# Antibody Fv substitutions against a Microcystis DUF4926 protein

The starting design is an antibody Fv set against loops and strands of a DUF4926 domain-containing protein from Microcystis. Every structure and binding effect described here is a computational prediction, not a measurement.

Target: MQTVQLFQQVKLCGDVPDTIFKKGDQGTIVEYLPPNEQQSEAGYLLEMFDNNETLDVIAVPISWITSIN

Starting Fv: VH: EVQLQQSGAELVKPGASVKLSCTASGFSIKKSLIHWVKQRPEQGLEWIGRIDPGDGETKYDPKFQGKATITADTSSNAAYLQLSSLTSEDTAVYFCARRRYTAAYWGQGTLVTVSS VL: DIVLTQSPASLAVSLGQRATISCRASESVFGIFLDSLHWYQQKPGQPPKLLIYRASELASGIPTRFSGSGSRTDFTLTINPVEADDVATYYCQQSNLYYYAFGGGTKLEIK

Backbone model:
Amino acid sequence: MQTVQLFQQVKLCGDVPDTIFKKGDQGTIVEYLPPNEQQSEAGYLLEMFDNNETLDVIAVPISWITSIN
Amino acid sequence: EVQLQQSGAELVKPGASVKLSCTASGFSIKKSLIHWVKQRPEQGLEWIGRIDPGDGETKYDPKFQGKATITADTSSNAAYLQLSSLTSEDTAVYFCARRRYTAAYWGQGTLVTVSS
Amino acid sequence: DIVLTQSPASLAVSLGQRATISCRASESVFGIFLDSLHWYQQKPGQPPKLLIYRASELASGIPTRFSGSGSRTDFTLTINPVEADDVATYYCQQSNLYYYAFGGGTKLEIK
């Protein structure tokens, strides 16, 4: 299991429902999200961008991202 | 400069259809969901639906199923709202909108007036 | 479908005082991790303007006298102090799940 850290760039392992973001899209981890009653896995808030513009900030479970290398 | 420019006002008869446009400049519409919102005179905001212009997927409020059809054309960088079988209940201002992180971008709105 | 109920429908507040607007959801707007509840200001003849996103975050360019609080089903927009420029209708909006919903609106007036 590969550990990632805040402010690290990561990529999506699959498409994110009800967003424009797809497998392989890159984002920056900006916040840790603890587990809760509706999601037992912790998550991250990701800043998703295109070139030099932020497109959106989305929340995903940790297993939905991986390191870029 | 990011903008959503909407087509001009429409005066139409009951039973007709109308197609409204929302053209983006300063960004590609493939890079966000595009929403449509209805506002009747002196009334609140009603979400109609949205489209992902990249793959054409749509979602609608059930109230607008069969009334509204949302499409997009990435080559024209535009989204469209078609309203069918118009009645006086369809007289409203129609907005297109894009939500981004700390900001929201709205078109100026298009007034549709349905009169006999 | 989630129904958002705002209260009051209208209020009149003296300049310099606090205005408090409530939004209640028929079911939680907490997605997997976050409350996707937003607040908009709308003046006549204009499109809505985003004030608060994700329940409590101040949108770009919005004065700090606007604030949001609450979670799950109960949310509050606070304007303190109220200024003349705040005369408008205020809407809560949820963007959770597969669709958006708006509250019925709250009209703010200066008395």
């Amino acid at each position: 299991m590969q550990t990632v850290q805040l402010f690290q760039q990561v990529k999506l392992c699959g498409d994110v429902p009800d967003t424009i973001f797809k497998k392989g899209d890159q984002g920056t981890i900006v916040e840790y999200l603890p587990p809760n009653e509706q999601q037992s896995e912790a998550g991250y808030l990701l800043e998703m961008f295109d070139n030099n513009e932020t497109l959106d900030v989305i929340a995903v479970p940790i297993s939905w991202i991986t390191s870029i290398n | 400069e990011v903008q959503l420019q909407q087509s001009g006002a429409e005066l139409v008869k009951p039973g007709a259809s109308v197609k409204l446009s929302c053209t983006a400049s300063g960004f590609s519409i493939k890079k966000s969901l595009i929403h449509w919102v209805k506002q009747r005179p002196e009334q609140g905001l009603e979400w109609i639906g949205r489209i992902d212009p990249g793959d054409g997927e749509t979602k609608y409020d059930p109230k607008f199923q069969g009334k509204a059809t949302i499409t997009a054309d990435t080559s024209s960088n535009a989204a469209y709202l078609q309203l069918s079988s118009l009645t006086s209940e369809d007289t409203a201002v129609y907005f297109c909108a894009r939500r981004r992180y700390t900001a929201a971008y709205w078109g100026q709105g298009t007034l549709v007036t349905v009169s006999s | 479908d989630i129904v958002l109920t705002q209260s009051p429908a209208s209020l009149a507040v003296s300049l310099g005082q606090r205005a408090t607007i409530s939004c209640r959801a028929s079911e939680s707007v907490f997605g997997i991790f976050l409350d996707s509840l937003h607040w908009y200001q709308q003046k006549p003849g204009q499109p809505p303007k985003l004030l608060i996103y994700r329940a409590s975050e101040l949108a770009s360019g919005i004065p700090t006298r606007f604030s949001g609080s609450g979670s799950r089903t109960d949310f509050t927009l606070t304007i303190n102090p109220v200024e003349a420029d705040d005369v408008a209708t205020y809407y809560c909006q949820q963007s959770n799940l597969y669709y958006y919903a708006f509250g019925g609106g709250t009209k703010l007036e200066i008395k």

Numbering is sequential along each chain. Heavy-chain Lys31, Arg50 and Arg100 form salt bridges with target Asp50, Asp18 and Glu53, respectively, while heavy-chain Asp52 and Asp55 pair with target Lys22. Heavy-chain Leu33 rests on target Ile20, and Tyr101 on target Thr54 and Val57. From CDR-L1, light-chain Phe30 and Ile32 meet the target's Asn36–Gln39 loop, and Phe33 nestles among target Leu33, Gln39, Ala42, Gly43 and Ala59–Pro61.

Each mutant is compared with the parent, the best design so far.

## Light-chain Leu97 to Ile and Tyr100 to Lys

I'd call this pair a predicted winner for binding. In CDR-L3, Tyr100 has no steady contact, whereas Lys forms a salt bridge with target Asp18. Position 97 grazes Asp18 either way, so the new charge pair is the likelier cause. Both substitutions enter the parent.

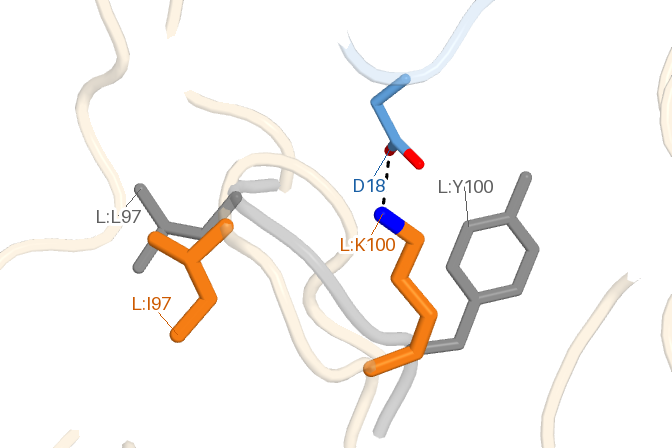
Light-chain Leu97 to Ile and Tyr100 to Lys by target Asp18, with old side chains gray, new ones orange and target residues blue. These views use one predicted model apiece and draw its polar contacts as dashes; the text counts only contacts that most of the models share.

## Light-chain Phe30 to Trp and Phe33 to Pro

Adding these substitutions is expected to weaken binding. Pro only brushes target Ile58–Pro61, probably too small to fill the space Phe33 occupies. Trp30 trades target Asn36 and Gln38 for Gln39, the pose shifts, and light-chain Ile32 loses its backbone hydrogen bond to target Asn36.

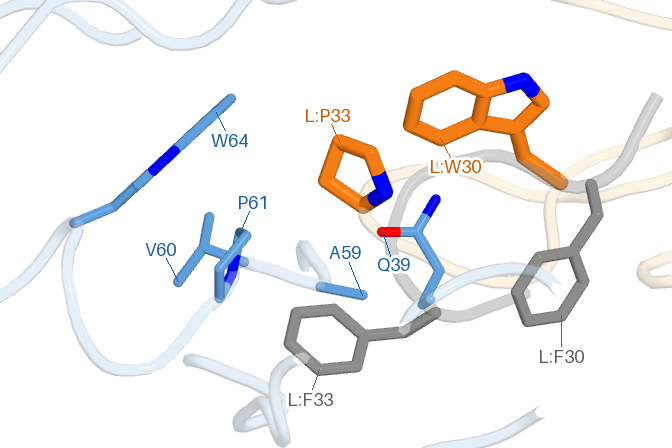
Light-chain Phe30 to Trp and Phe33 to Pro near target Gln39, Pro61 and Trp64, with the old binder overlaid on the new pose.

## Heavy-chain Arg50 to Lys and Tyr101 to His

Should the binder carry these, its predicted affinity falls. Lys preserves the salt bridge with target Asp18. In CDR-H3, His keeps the backbone hydrogen bond to target Asp56 and the contact with Val57 but loses Thr54, so the smaller ring may contribute.

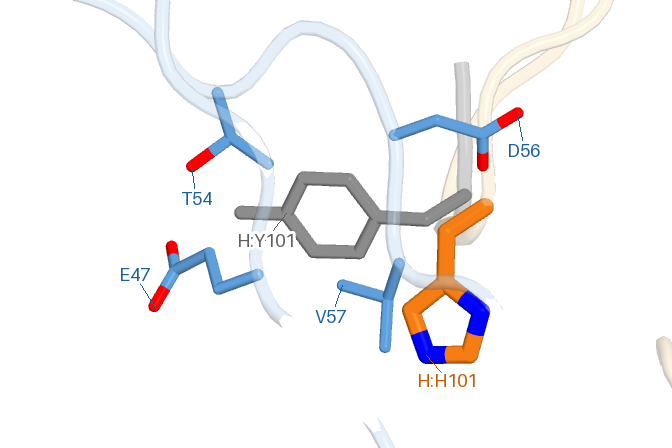
Heavy-chain Tyr101 to His beside target Thr54, Asp56 and Val57.

## Light-chain Ile32 to Thr and Lys100 to Asn

In this mutant, modelled recognition of the target is poorer. Thr retains Ile's contacts with target Asn36 and Gln39. Neutral Asn cannot replace Lys100's salt bridge to target Asp18, the more evident loss.

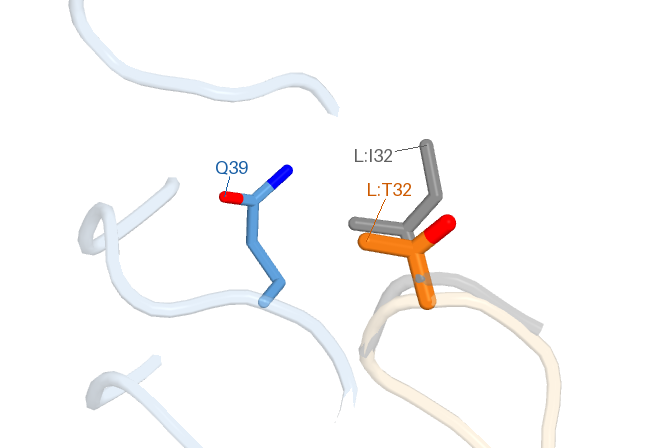
Light-chain Ile32 to Thr beside target Gln39.

## Heavy-chain Ser32 to Val and Asp55 to Glu

Computed for this pair: weaker binding. Glu keeps the charge of Asp55 in CDR-H2 yet only grazes target Lys22, and heavy-chain Asp52 loses its bridge too, suggesting that side-chain length matters here. Val32 touches target Ile20 and Leu55 only lightly.

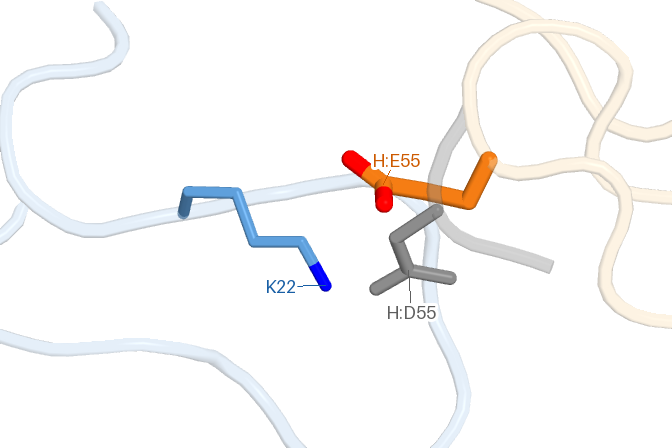
Heavy-chain Asp55 to Glu beside target Lys22.

## Heavy-chain Leu33 to Ile and Asp52 to Gln

I'd call this pair a predicted loser for binding. Ile holds target Ile20 but misses Thr19, which Leu reaches in the parent. Uncharged Gln gives up the salt bridge to target Lys22, and light-chain Lys100 also parts from target Asp18.

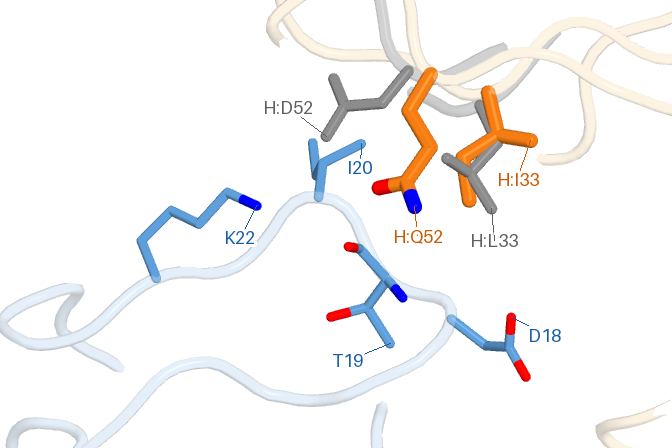
Heavy-chain Leu33 to Ile and Asp52 to Gln near target Asp18–Ile20 and Lys22.

## Heavy-chain Leu33 to Met, Asp55 to Asn and Tyr101 to Phe

These substitutions should make modelled binding weaker. Met extends Leu's packing to target Asp18, but Asn loses the bridge to target Lys22, and Phe keeps only target Val57, dropping Thr54 and Asp56. Those losses plausibly outweigh the added packing.

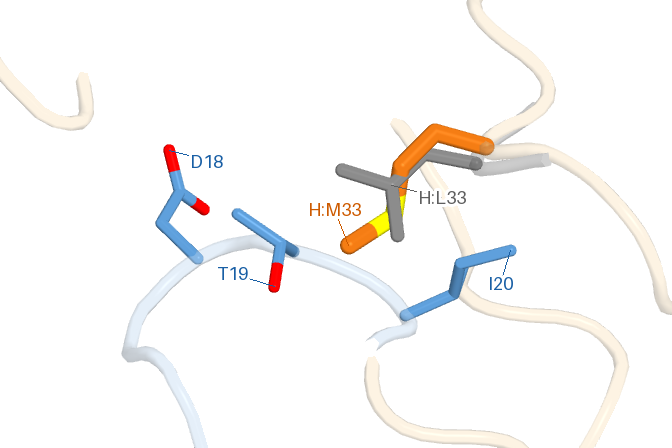
Heavy-chain Leu33 to Met against target Asp18, Thr19 and Ile20.

## Heavy-chain Ser32 to Asn and light-chain Leu34 to Gly

With these substitutions, affinity is predicted to fall. Asn, like Ser, just brushes target Ile20. Gly removes Leu34's light contact with target Leu33, Leu45 and Ala59, perhaps leaving that hydrophobic patch uncovered. New contacts from heavy-chain Arg100 to target Leu55 and Asp56 do not compensate.

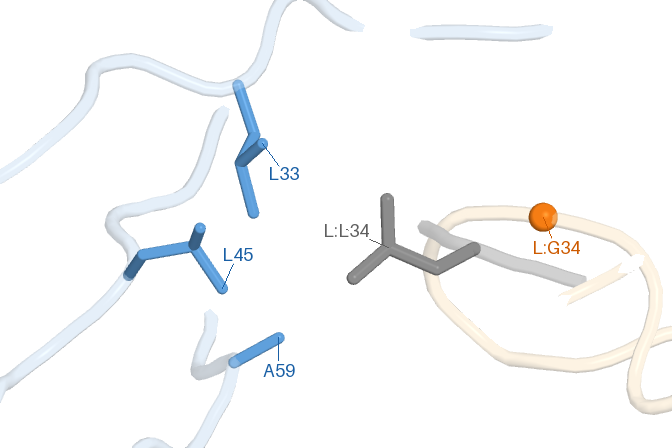
Light-chain Leu34 to Gly near target Leu33, Leu45 and Ala59.

## Heavy-chain Leu33 to Ile and Arg100 to Val

Predicted recognition is poorer in this mutant. Ile again misses target Thr19, and Val has no polar group to replace Arg100's hydrogen bond to the target Thr54 backbone. Heavy-chain Lys59 gains a bridge to target Asp18, but Asp52 loses its own to target Lys22.

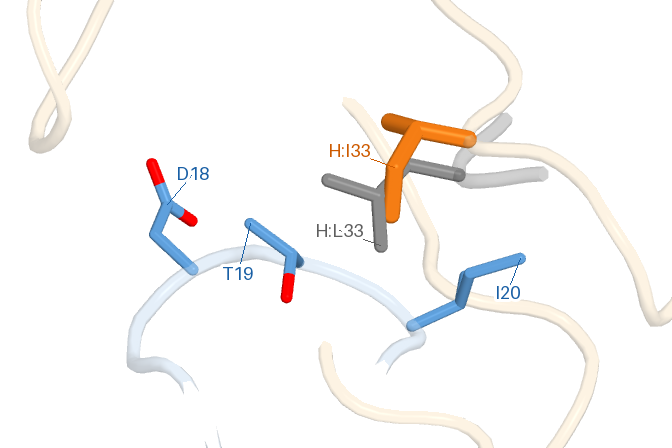
Heavy-chain Leu33 to Ile near target Asp18, Thr19 and Ile20.

## Heavy-chain Ser32 to Gly, light-chain Gly31 to Leu and Ile32 to Met

Computed for this trio: tighter binding. Met packs against target Pro61 instead of Gln39, and its backbone bonds to target Gln38 as well as Asn36. Light-chain Phe30 gains a backbone hydrogen bond to target Gln38, and Leu34 settles onto target Ala59. Gly32 and Leu31 remain marginal contacts. CDR-L1 seems better seated, though no single substitution can take the credit. All three enter the parent.

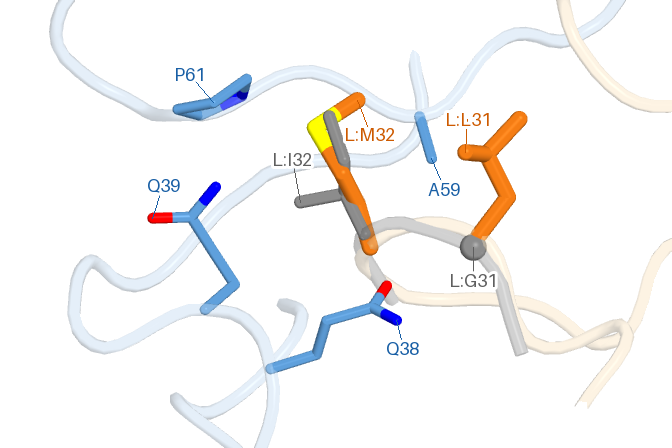
Light-chain Gly31 to Leu and Ile32 to Met near target Gln38, Gln39, Ala59 and Pro61.

## Heavy-chain Lys31 to Phe and light-chain Phe33 to Leu

I'd call this pair a heavy loser for predicted binding. Phe31 still lies on target Asp50 and Leu55 but cannot form Lys's salt bridge. The smaller light-chain Leu33 no longer reaches target Ala59 or Pro61, and neighboring backbone hydrogen bonds to target Asn36 and Gln38 disappear.

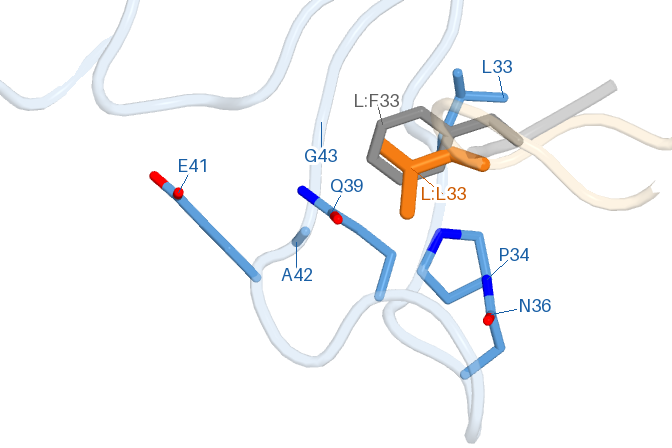
Light-chain Phe33 to Leu among target Leu33, Gln39, Ala42 and Gly43.

## Heavy-chain Lys30 to Arg and Thr102 to Asp

Adding this pair is expected to tighten binding. Position 30 only skims target Ile20 before and after, and position 102 has no steady contact. Target Glu53 switches partners from heavy-chain Arg100 to Lys31, but the contacts do not clearly explain the gain. Both substitutions enter the parent.

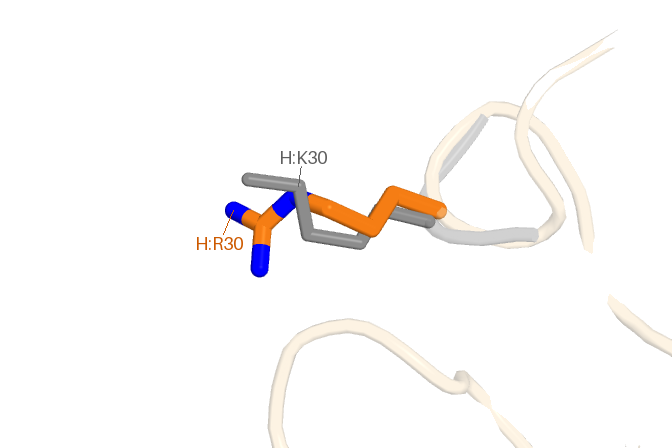
Heavy-chain Lys30 to Arg, with no target residue close enough to draw.

## Heavy-chain Tyr101 to Lys, light-chain Phe30 to Thr and Lys100 to Asn

Should the binder carry all three, its predicted affinity falls sharply. Lys101 gains a salt bridge to target Glu47, but Asn100 loses the one to target Asp18, and heavy-chain Lys31 releases target Glu53. Small Thr30 merely grazes target Gln38, where Phe packs on both Asn36 and Gln38.

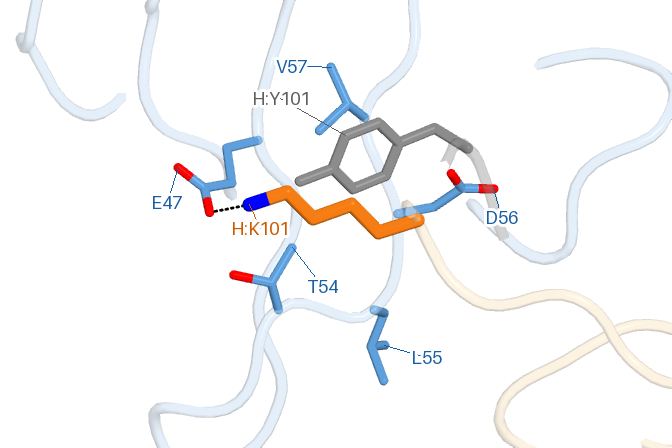
Heavy-chain Tyr101 to Lys near target Glu47, Thr54, Asp56 and Val57.

## Heavy-chain Gly32 to Lys and light-chain Lys100 to Arg

Here modelled recognition is far poorer. Arg keeps the bridge to target Asp18. Lys32 brings a long, charged side chain near hydrophobic target Ile20 and Leu55, and may disturb its neighbors: heavy-chain Lys31 loses target Glu53, and Asp52 stops packing against target Ile20.

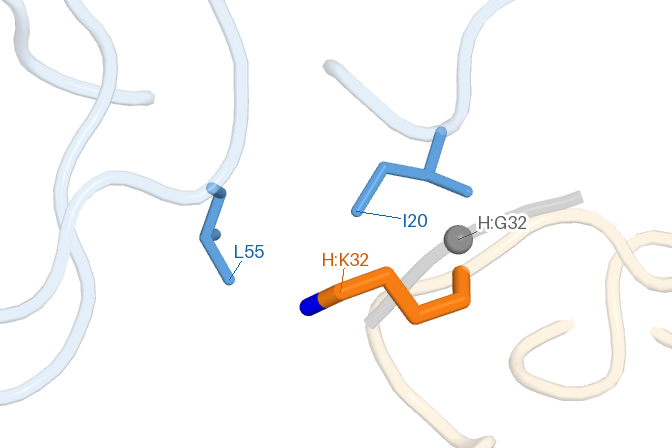
Heavy-chain Gly32 to Lys near target Ile20 and Leu55.

## Heavy-chain Arg50 to Gln, Tyr101 to Ile and light-chain Arg54 to Met

Computed for this trio: weaker binding. Gln reduces the salt bridge with target Asp18 to a hydrogen bond. Ile keeps target Val57 and the backbone bond to Asp56, but no longer packs against Asp56. In CDR-L2, Met cannot supply Arg54's hydrogen bond to the target Val57 backbone.

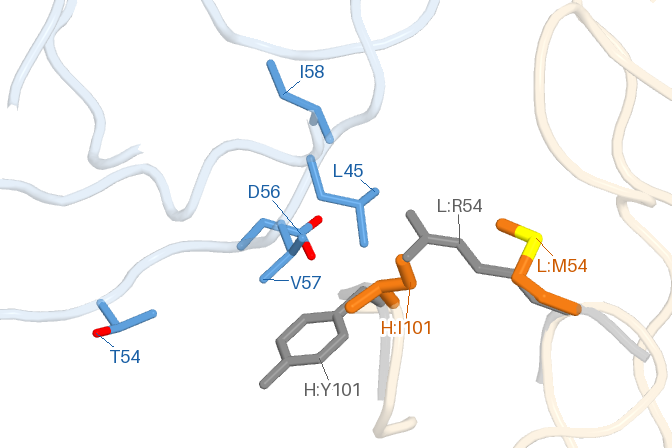
Heavy-chain Tyr101 to Ile and light-chain Arg54 to Met near target Thr54, Asp56 and Val57.

## Heavy-chain Asp52 to Tyr and light-chain Phe33 to Tyr

I'd call this pair a major loser for predicted binding. Tyr33 keeps Phe's packing and adds hydrogen bonds to the backbone of target Glu41 and Ala42. Tyr52, however, loses the bridge to target Lys22, and those from heavy-chain Asp55 and Arg50 also go. The disrupted charge network is the likelier cause.

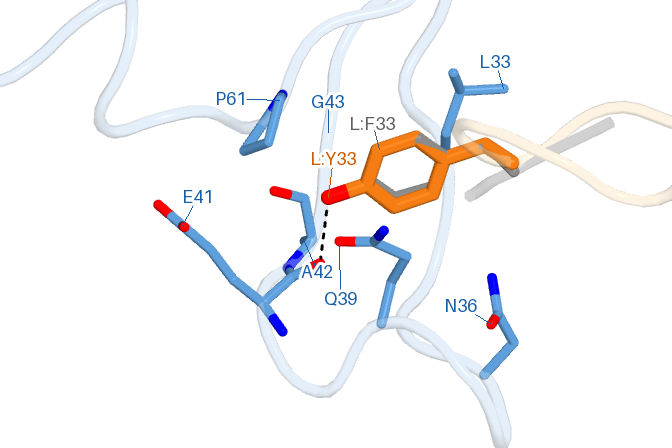
Light-chain Phe33 to Tyr among target Leu33, Glu41, Ala42 and Pro61.

## Heavy-chain Asp52 to Val, light-chain Phe30 to Trp and Met32 to Ser

These substitutions should make modelled binding much weaker. Val keeps target Ile20 but cannot pair with Lys22. Trp and Ser only skim the target loop, giving up backbone hydrogen bonds to Gln38 and Asn36, and short Ser does not reach target Pro61.

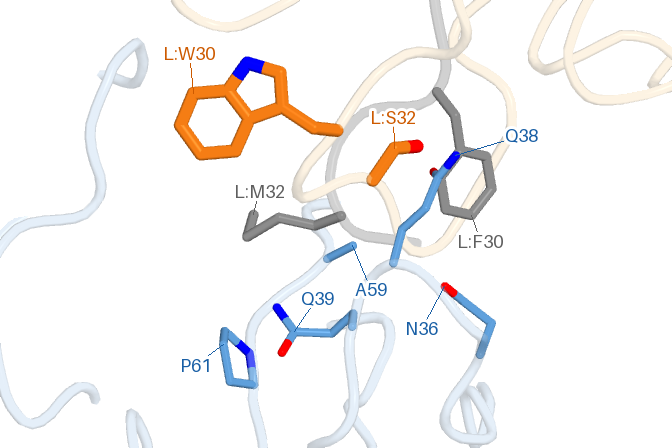
Light-chain Phe30 to Trp and Met32 to Ser near target Asn36, Gln38 and Pro61.

## Heavy-chain Arg50 to Gly, Tyr101 to Phe and light-chain Phe33 to His

With this trio, affinity is predicted to fall. Gly abandons target Asp18, while Phe101 preserves Tyr's contacts. His33 hydrogen-bonds to target Pro34, Asn36, Gln39 and Glu41 but loses Ala59 and Pro61, and the added polar contacts apparently do not cover the losses.

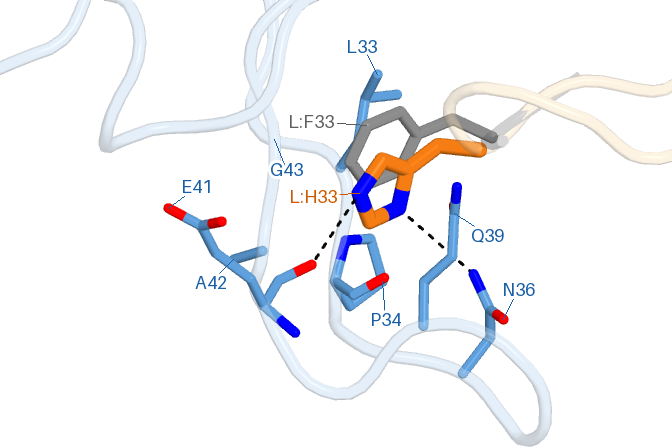
Light-chain Phe33 to His among target Pro34, Asn36, Gln39 and Glu41.

## The final design and what the target wants

The best design carries heavy-chain Lys30 to Arg, Ser32 to Gly and Thr102 to Asp, with light-chain Gly31 to Leu, Ile32 to Met, Leu97 to Ile and Tyr100 to Lys. It is predicted to bind far better than the start, with a confidently modelled interface.

Final Fv: VH: EVQLQQSGAELVKPGASVKLSCTASGFSIRKGLIHWVKQRPEQGLEWIGRIDPGDGETKYDPKFQGKATITADTSSNAAYLQLSSLTSEDTAVYFCARRRYDAAYWGQGTLVTVSS VL: DIVLTQSPASLAVSLGQRATISCRASESVFLMFLDSLHWYQQKPGQPPKLLIYRASELASGIPTRFSGSGSRTDFTLTINPVEADDVATYYCQQSNIYYKAFGGGTKLEIK

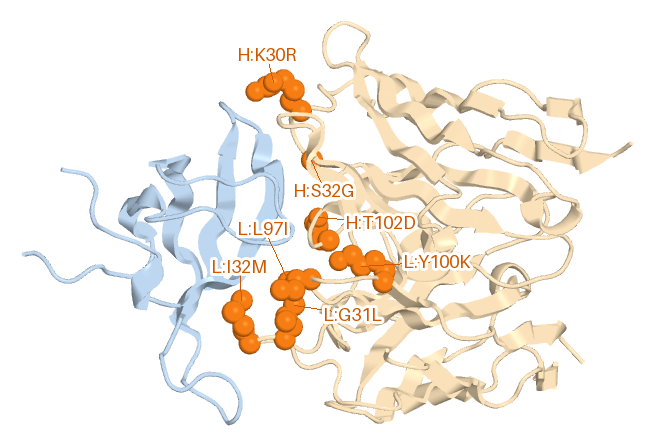
The final complex, with the target pale blue, the binder pale orange and substituted side chains as orange spheres.

Because substitutions come in groups, preferences at single positions are inferences. The predictions favor matched charges: heavy-chain Arg50 and light-chain Lys100 at target Asp18, heavy-chain Lys31 at target Asp50 and Glu53, and short, acidic heavy-chain Asp52 and Asp55 at target Lys22.

For packing, they favor heavy-chain Leu33 on target Thr19 and Ile20, and aromatic Tyr101 on target Asp56 and Val57. In the light chain, they favor Phe30 and Met32 along the target's Asn36–Gln38 loop, and Phe33 spanning target Leu33 to Pro61. Heavy-chain Arg100 and light-chain Arg54 supply hydrogen bonds to the target backbone.

The predictions argue against neutralizing the charge pairs, enlarging heavy-chain position 32, or shrinking the hydrophobic side chains of CDR-L1, even when the mutant gains polar contacts in return.